A minibinder against a bacterial bleomycin resistance protein

The starting design is an 86-residue minibinder that rests its second helix and first strand against a bacterial bleomycin resistance protein, on a surface made mostly of loops. All structures and outcomes described here are computed rather than measured, and real binding may differ.

Target sequence: MRDFRDAKLMAKVLKQAFADRKTSLSHSQALEIVAAQFGYDQWNILSAKIEADDKAPPMRDGHVGIQPPIPIFRIFDVEKAMEFYCSFLGFTLDWEHRFGDNSPLYCQVSREGMILHLSEHAGDASPGARTFVRVTDAPALQAELAAKNYRYMKPGVQKAPWGLEVEVIDPFNNRITFCQQQGDGQDG

Starting binder sequence: DILEFFEYIIERILAGEEFEELPIMSDTELNQFYKLLIDRGFTVLSDDFYPEVIDGEEYEIVTIYLEKDDDEYELDIILVDDEDLQ

Structure prediction before any mutation:
Amino acid sequence: MRDFRDAKLMAKVLKQAFADRKTSLSHSQALEIVAAQFGYDQWNILSAKIEADDKAPPMRDGHVGIQPPIPIFRIFDVEKAMEFYCSFLGFTLDWEHRFGDNSPLYCQVSREGMILHLSEHAGDASPGARTFVRVTDAPALQAELAAKNYRYMKPGVQKAPWGLEVEVIDPFNNRITFCQQQGDGQDG
Amino acid sequence: DILEFFEYIIERILAGEEFEELPIMSDTELNQFYKLLIDRGFTVLSDDFYPEVIDGEEYEIVTIYLEKDDDEYELDIILVDDEDLQ
Repeated sequence: MRDFRDAKLMAKVLKQAFADRKTSLSHSQALEIVAAQFGYDQWNILSAKIEADDKAPPMRDGHVGIQPPIPIFRIFDVEKAMEFYCSFLGFTLDWEHRFGDNSPLYCQVSREGMILHLSEHAGDASPGARTFVRVTDAPALQAELAAKNYRYMKPGVQKAPWGLEVEVIDPFNNRITFCQQQGDGQDG
Repeated sequence: DILEFFEYIIERILAGEEFEELPIMSDTELNQFYKLLIDRGFTVLSDDFYPEVIDGEEYEIVTIYLEKDDDEYELDIILVDDEDLQ
């Protein structure tokens, strides 16, 4: 996703896209649309935020804003991957990318706070990856998955020392363990 | 043609036969090969990428670990860029 600092460029691209479709969009209208996309009521509000950020002294203390990791899973069949991640696990396909028509796919899927990248590219990831994910209600997840009638898997709820788990395995041997953990630390 | 090449490799793997020369695949062909392996009931357990010098030239080797019907298999291939297949 582009940074709001690119908002003027985004508005120019938006205006051109409308012009390519023989629909007029004024520059000020494009700016207001972009502002709304970033959650601001008016362009002058977003513009003020951009100007304030640009004028801020370089007082950044070198802080590296590390975000939650995004696992990369290796896939070999896009249709099977979409069936598993989107139809079965209920993920949303956020975006996809190919360098050319027949090039390997790289895409993002997500559900709530969980984000994955799926890659057909050799070397991006090895098959057989695993990830561990906290959920609030593992039995409810199991019931949801069972109701999907996915032909290749019917995961159950497993009891572990640290909570209730539902493990799924995709067609490419990647695994996700969804765990409803008993509070922080066993027995306090 | 490429499918016949992949079928030949699979037949050699299942027969337990060694290759005189390592199969050569591009990145695109490797993805197609993995798709065929899964369609034929294999599980790709893992792969490992490493450089190796052969006759003074450096190549990228991929070791592929496979399973089918409780038997495990290992295959080495040379990975090349698509433009190097000519």

Along the binder's helix, Y34 lies against target R74 and F76, and I38 against target F76 and F172. Binder D27 hydrogen-bonds to the backbone of target A122, and N31 to target E120. Binder K35 leans on target D77, while D39 sits near that like charge and pairs with target K80.

On the binder's strand, T43 meets target N173, V44 meets target F76 and P127, and F49 covers target A122 and G123. Binder D47 forms a salt bridge with target R74, rests on P127, and hydrogen-bonds to S126 through both backbone and side chain.

1. Against the target, the D47W mutant is predicted to perform far worse than the starting design. Tryptophan puts a large, uncharged ring system where the binder's aspartate engages target R74 and S126, and the mutant cannot be placed reliably on the target. Bulk in this polar spot is a plausible cause. The swap is dropped.

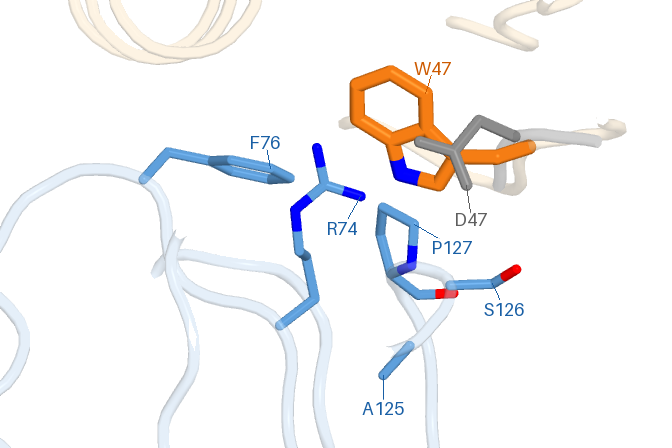
Binder swap D47W laid onto the earlier design's pose, with the old side chain gray, the new one orange, and target R74, F76, S126 and P127 blue. Each close-up shows one of several predicted models, with close polar atoms joined by dashes; only those that persist from model to model count as bonds in the text.

2. With D47N, predicted affinity stays about that of the starting design. Asparagine keeps both hydrogen bonds to target S126 but gives up the salt bridge to R74 and the packing on P127. A neutral polar group of similar size thus seems to suffice here. The starting design remains the best so far.

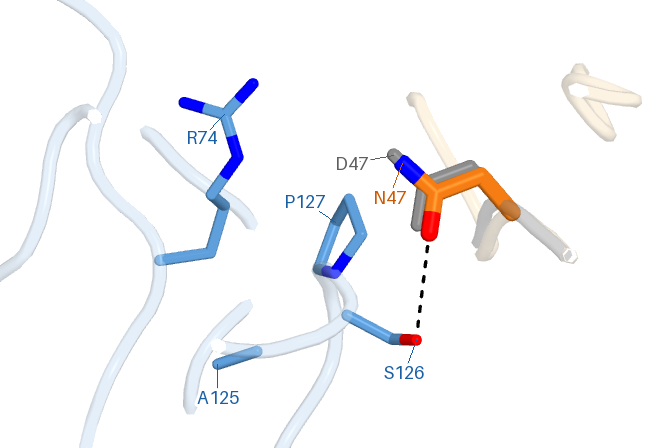
Binder swap D47N beside target R74, A125, S126 and P127.

3. If K35R, S46G and D47E are applied together, binding is expected to go up. Binder R35 keeps the lysine's contact with target D77 and also lies along target F76, hydrogen-bonding to its backbone, a task well suited to arginine's several donor groups. Binder E47 retains the salt bridge to target R74 and the backbone bond to S126, though the side-chain bond to S126 goes. Binder G46, like the serine before it, only grazes the target. No single swap can be credited, and all three are carried forward.

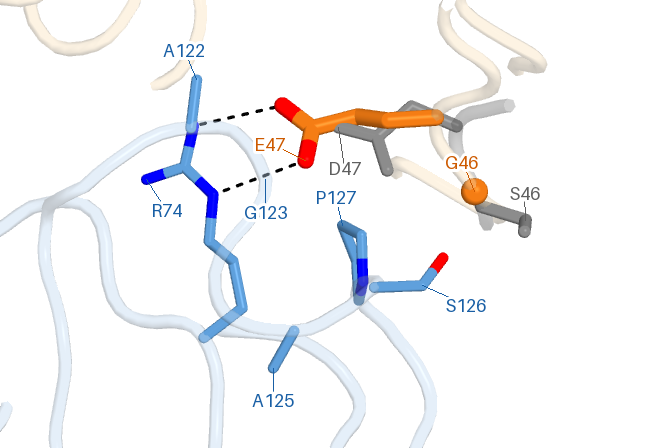
Binder swaps D47E and S46G beside target R74, G123, S126 and P127.

4. The L85V mutant is predicted to perform on a par with the best design so far. Neither leucine nor valine at this binder loop position makes lasting contact with the target, which probably explains the indifference. L85 stays.

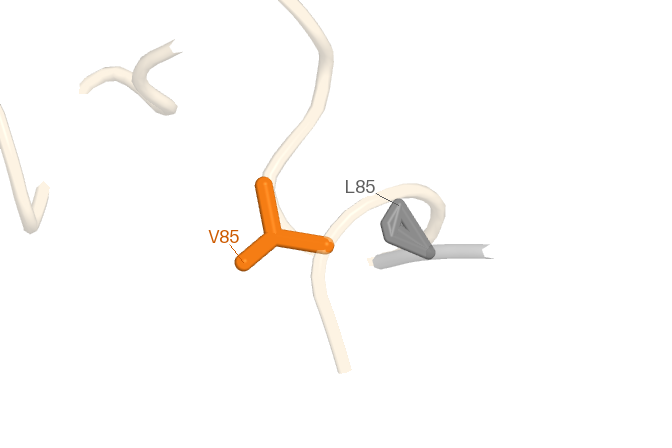
Binder swap L85V, with no target residue near enough to be drawn.

5. With T43Y, L45V and E47R, predicted affinity falls far below that of the best design so far. No dependable arrangement of the complex emerges. Before these strand swaps, binder T43 rests on target N173, L45 brushes the surface, and E47 pairs with target R74. An arginine facing R74 could repel it and a tyrosine could crowd N173, but the effects are not separated. None of the swaps is kept.

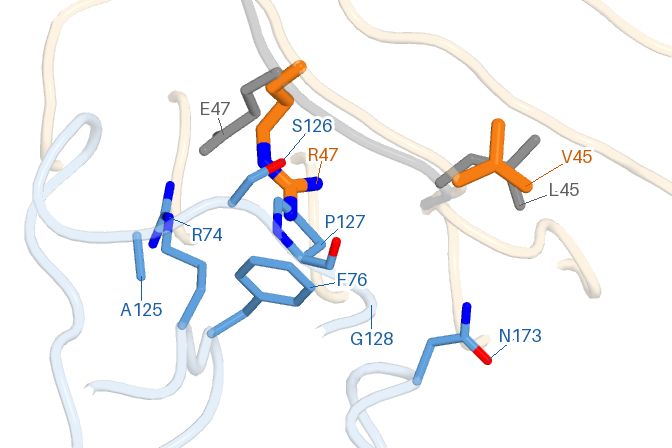
Binder swaps E47R and L45V laid onto the earlier design's pose, near target R74, S126, P127 and N173.

6. If E47F is applied to the binder, binding is expected to drop sharply. Phenylalanine cannot replace the glutamate's salt bridge to target R74, and the binder's placement becomes uncertain. Since neutral asparagine is tolerated here in the starting design and tryptophan is not, a bulky aromatic ring is a likelier culprit than loss of charge alone. E47 stays.

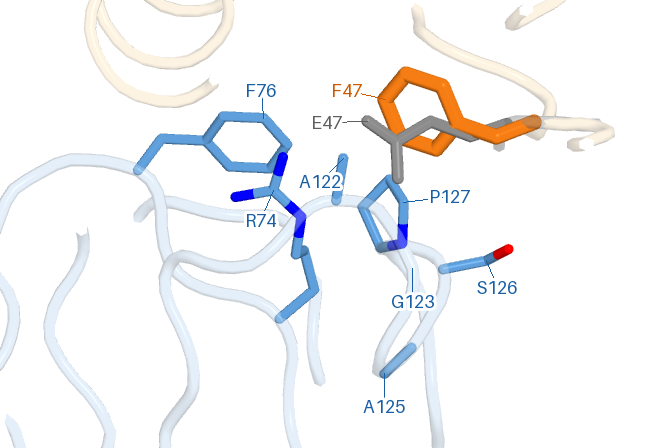
Binder swap E47F beside target R74, F76, S126 and P127.

7. Against the target, the L45V form is modelled as roughly equal to the best design so far. Both side chains only skim target P127 and N173, and the backbone bond from binder E47 to target S126 disappears at no evident cost. This suggests that the loss in mutant 5 owes more to its other swaps. L45 is retained.

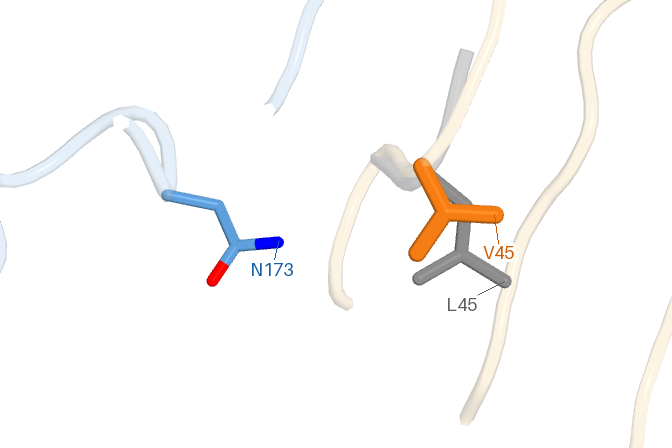
Binder swap L45V beside target N173.

8. With D27G, R35Y and L45M, predicted affinity is greatly diminished. The mutant has no trustworthy position on the target, so its new contacts are unknown. Glycine removes the binder side chain that rests on target P104 and may loosen the helix, while tyrosine may be unable to copy the hold of binder R35 on target F76 and D77. Binder position 45 has little contact to lose. The blame cannot be assigned, and all three swaps are discarded.

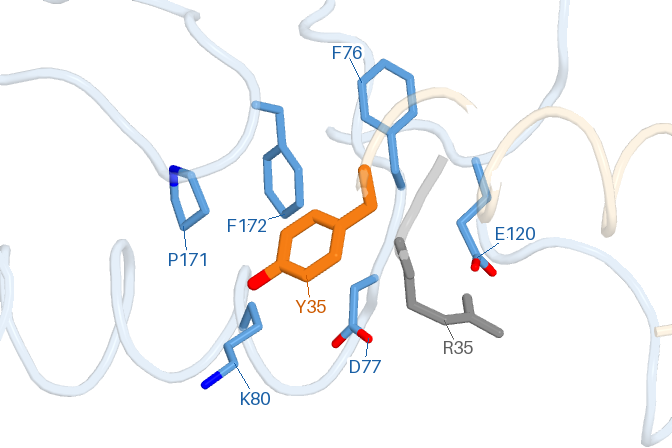
Binder swap R35Y beside target F76, D77, K80 and F172.

9. If G46H is applied, binding is expected to stay flat. The binder's glycine lightly touches target S126 and P127, whereas histidine makes a hydrogen bond to S126. Such a bond may do little more than replace one with water. G46 stays.

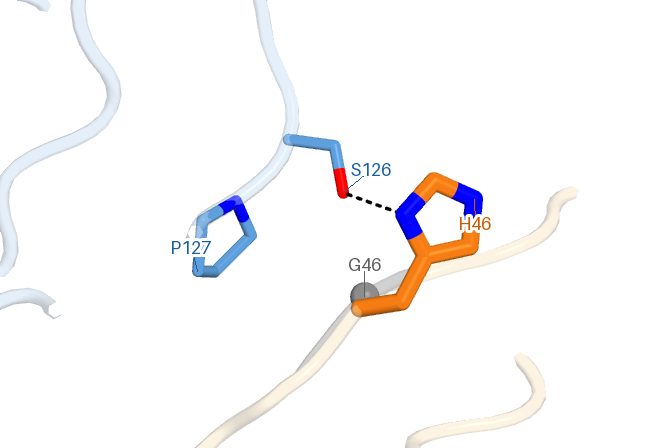
Binder swap G46H beside target S126 and P127.

10. The I38L mutant is predicted to perform better than the best design so far. Isoleucine on the binder's helix sits against target F76, while leucine makes only light contact with F76 and P171, so the contacts do not explain the gain. Leucine's greater preference for helices is one possible contributor. The swap is carried forward.

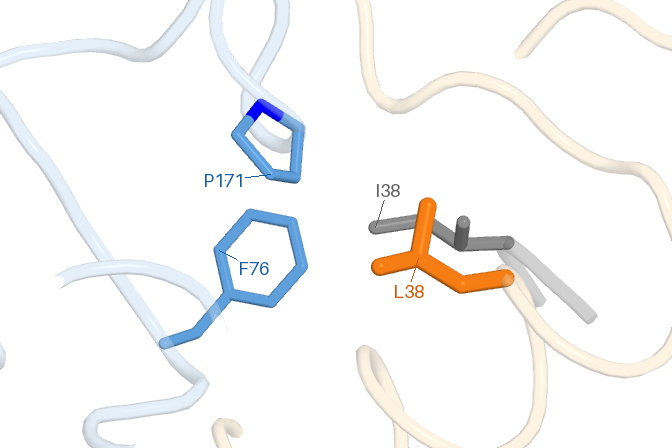
Binder swap I38L beside target F76 and P171.

11. With R35N, predicted affinity drops far below that of the best design so far. Asparagine still bonds to the backbone of target F76 and touches D77, but it no longer lies against F76. Binder E47 also loses its backbone bond to target S126, although the same loss is harmless in mutant 7. The likelier reading is that this position benefits from a long side chain, and perhaps from a positive charge beside target D77. R35 stays.

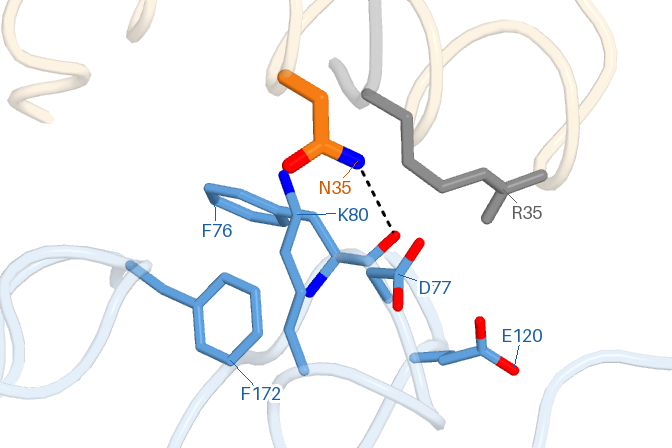
Binder swap R35N beside target F76, D77, K80 and E120.

12. If D82P is applied, computed binding holds about level. The aspartate in this binder loop just reaches target P104, and proline makes no persistent contact, so little appears to be at stake. The swap is not adopted.

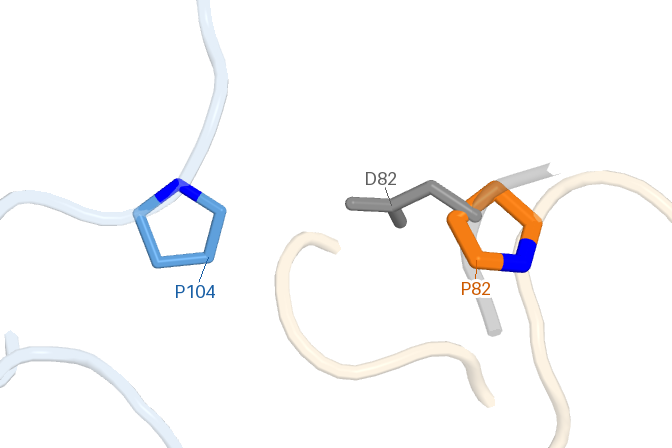
Binder swap D82P beside target P104.

13. The mutant combining D27I, L30F and D82E is predicted to perform far worse than the best design so far. Beforehand, all three binder residues sit at the edge of contact: D27 near target P104, H121 and A122, L30 near target R74 and A122, and D82 near target P104. Afterwards, no reliable complex is found. Larger hydrophobic groups on the helix might crowd this region, but no swap is tested alone. All are dropped.

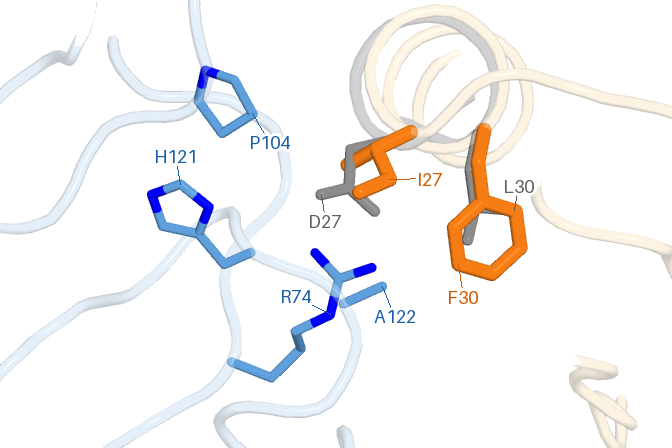
Binder swaps L30F and D27I laid onto the earlier design's pose, near target R74, P104, H121 and A122.

14. With F49M, predicted affinity improves over the best design so far. Methionine covers target A122 and G123 as phenylalanine does, and the differences appear around it. Binder D27 regains its hydrogen bond to the backbone of target A122, and binder E47 settles against target R74 and bonds to the backbone of G123, while binder V44 loses its packing on target F76. A slimmer, more flexible side chain may let these polar groups seat more closely. The swap is carried forward.

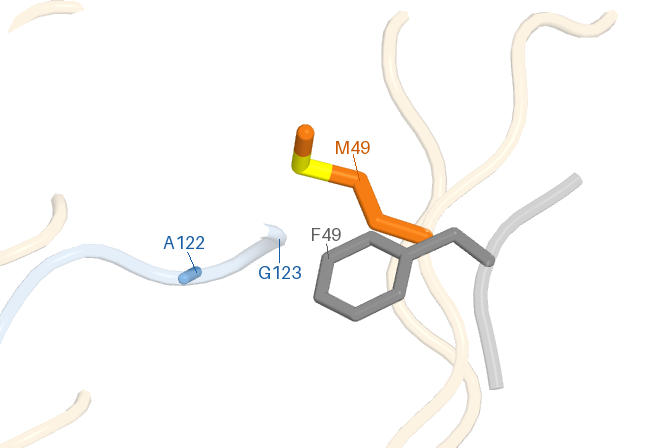
Binder swap F49M beside target A122 and G123.

15. If L45K is applied, binding is expected to remain much the same. Lysine, like leucine, makes only glancing contact around target P127 and G128. Together with L45V, this suggests that the target asks little of this binder side chain. The swap is not kept.

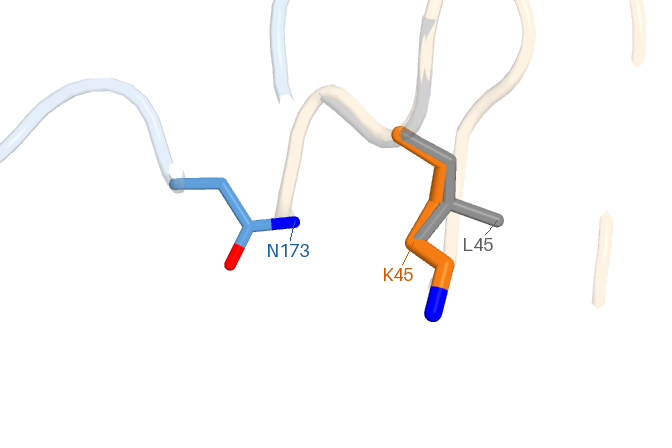
Binder swap L45K beside target N173.

The best design overall is mutant 14, which carries K35R, I38L, S46G, D47E and F49M. It is predicted to bind far better than the starting design, and its interface is modelled with confidence.

Final binder sequence: DILEFFEYIIERILAGEEFEELPIMSDTELNQFYRLLLDRGFTVLGEDMYPEVIDGEEYEIVTIYLEKDDDEYELDIILVDDEDLQ

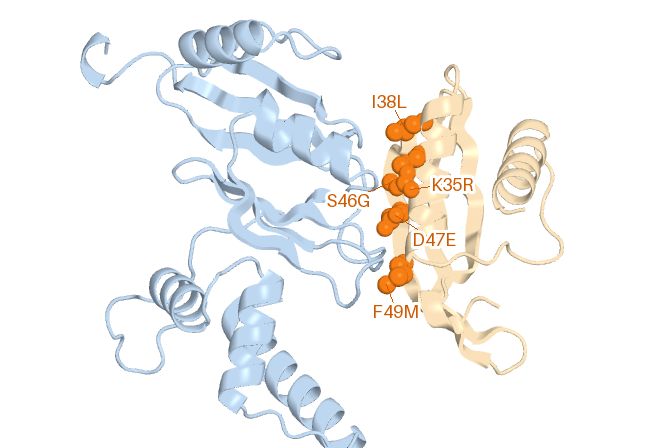
The whole final complex, with the target pale blue, the binder pale orange, and side chains that differ from the start as orange spheres.

The predictions favor a binder whose helix gathers around target F76. In the final model, binder N31, Y34, R35 and L38 all lie against that residue, and N31 also hydrogen-bonds to target R74 and the backbone of E120. Long, positively charged arginine is strongly preferred to asparagine at binder position 35, and leucine is preferred to isoleucine at 38.

On the binder's strand, they favor a modestly sized polar residue at 47, where the final glutamate links target R74, G123 and S126, and flexible methionine over phenylalanine at 49. Binder D27 and L79 at target A122, T43 at target N173, and V44 at target P127 complete the interface, though none is tested alone. Binder positions 45, 46, 82 and 85 tolerate the single swaps tried without gaining from them. The clearest things to avoid are aromatic rings at 47 and shortening R35 to asparagine. Arginine at 47, tyrosine at 35 or 43, phenylalanine at 30 and the loss of D27 are also suspect, but only on the evidence of combined swaps.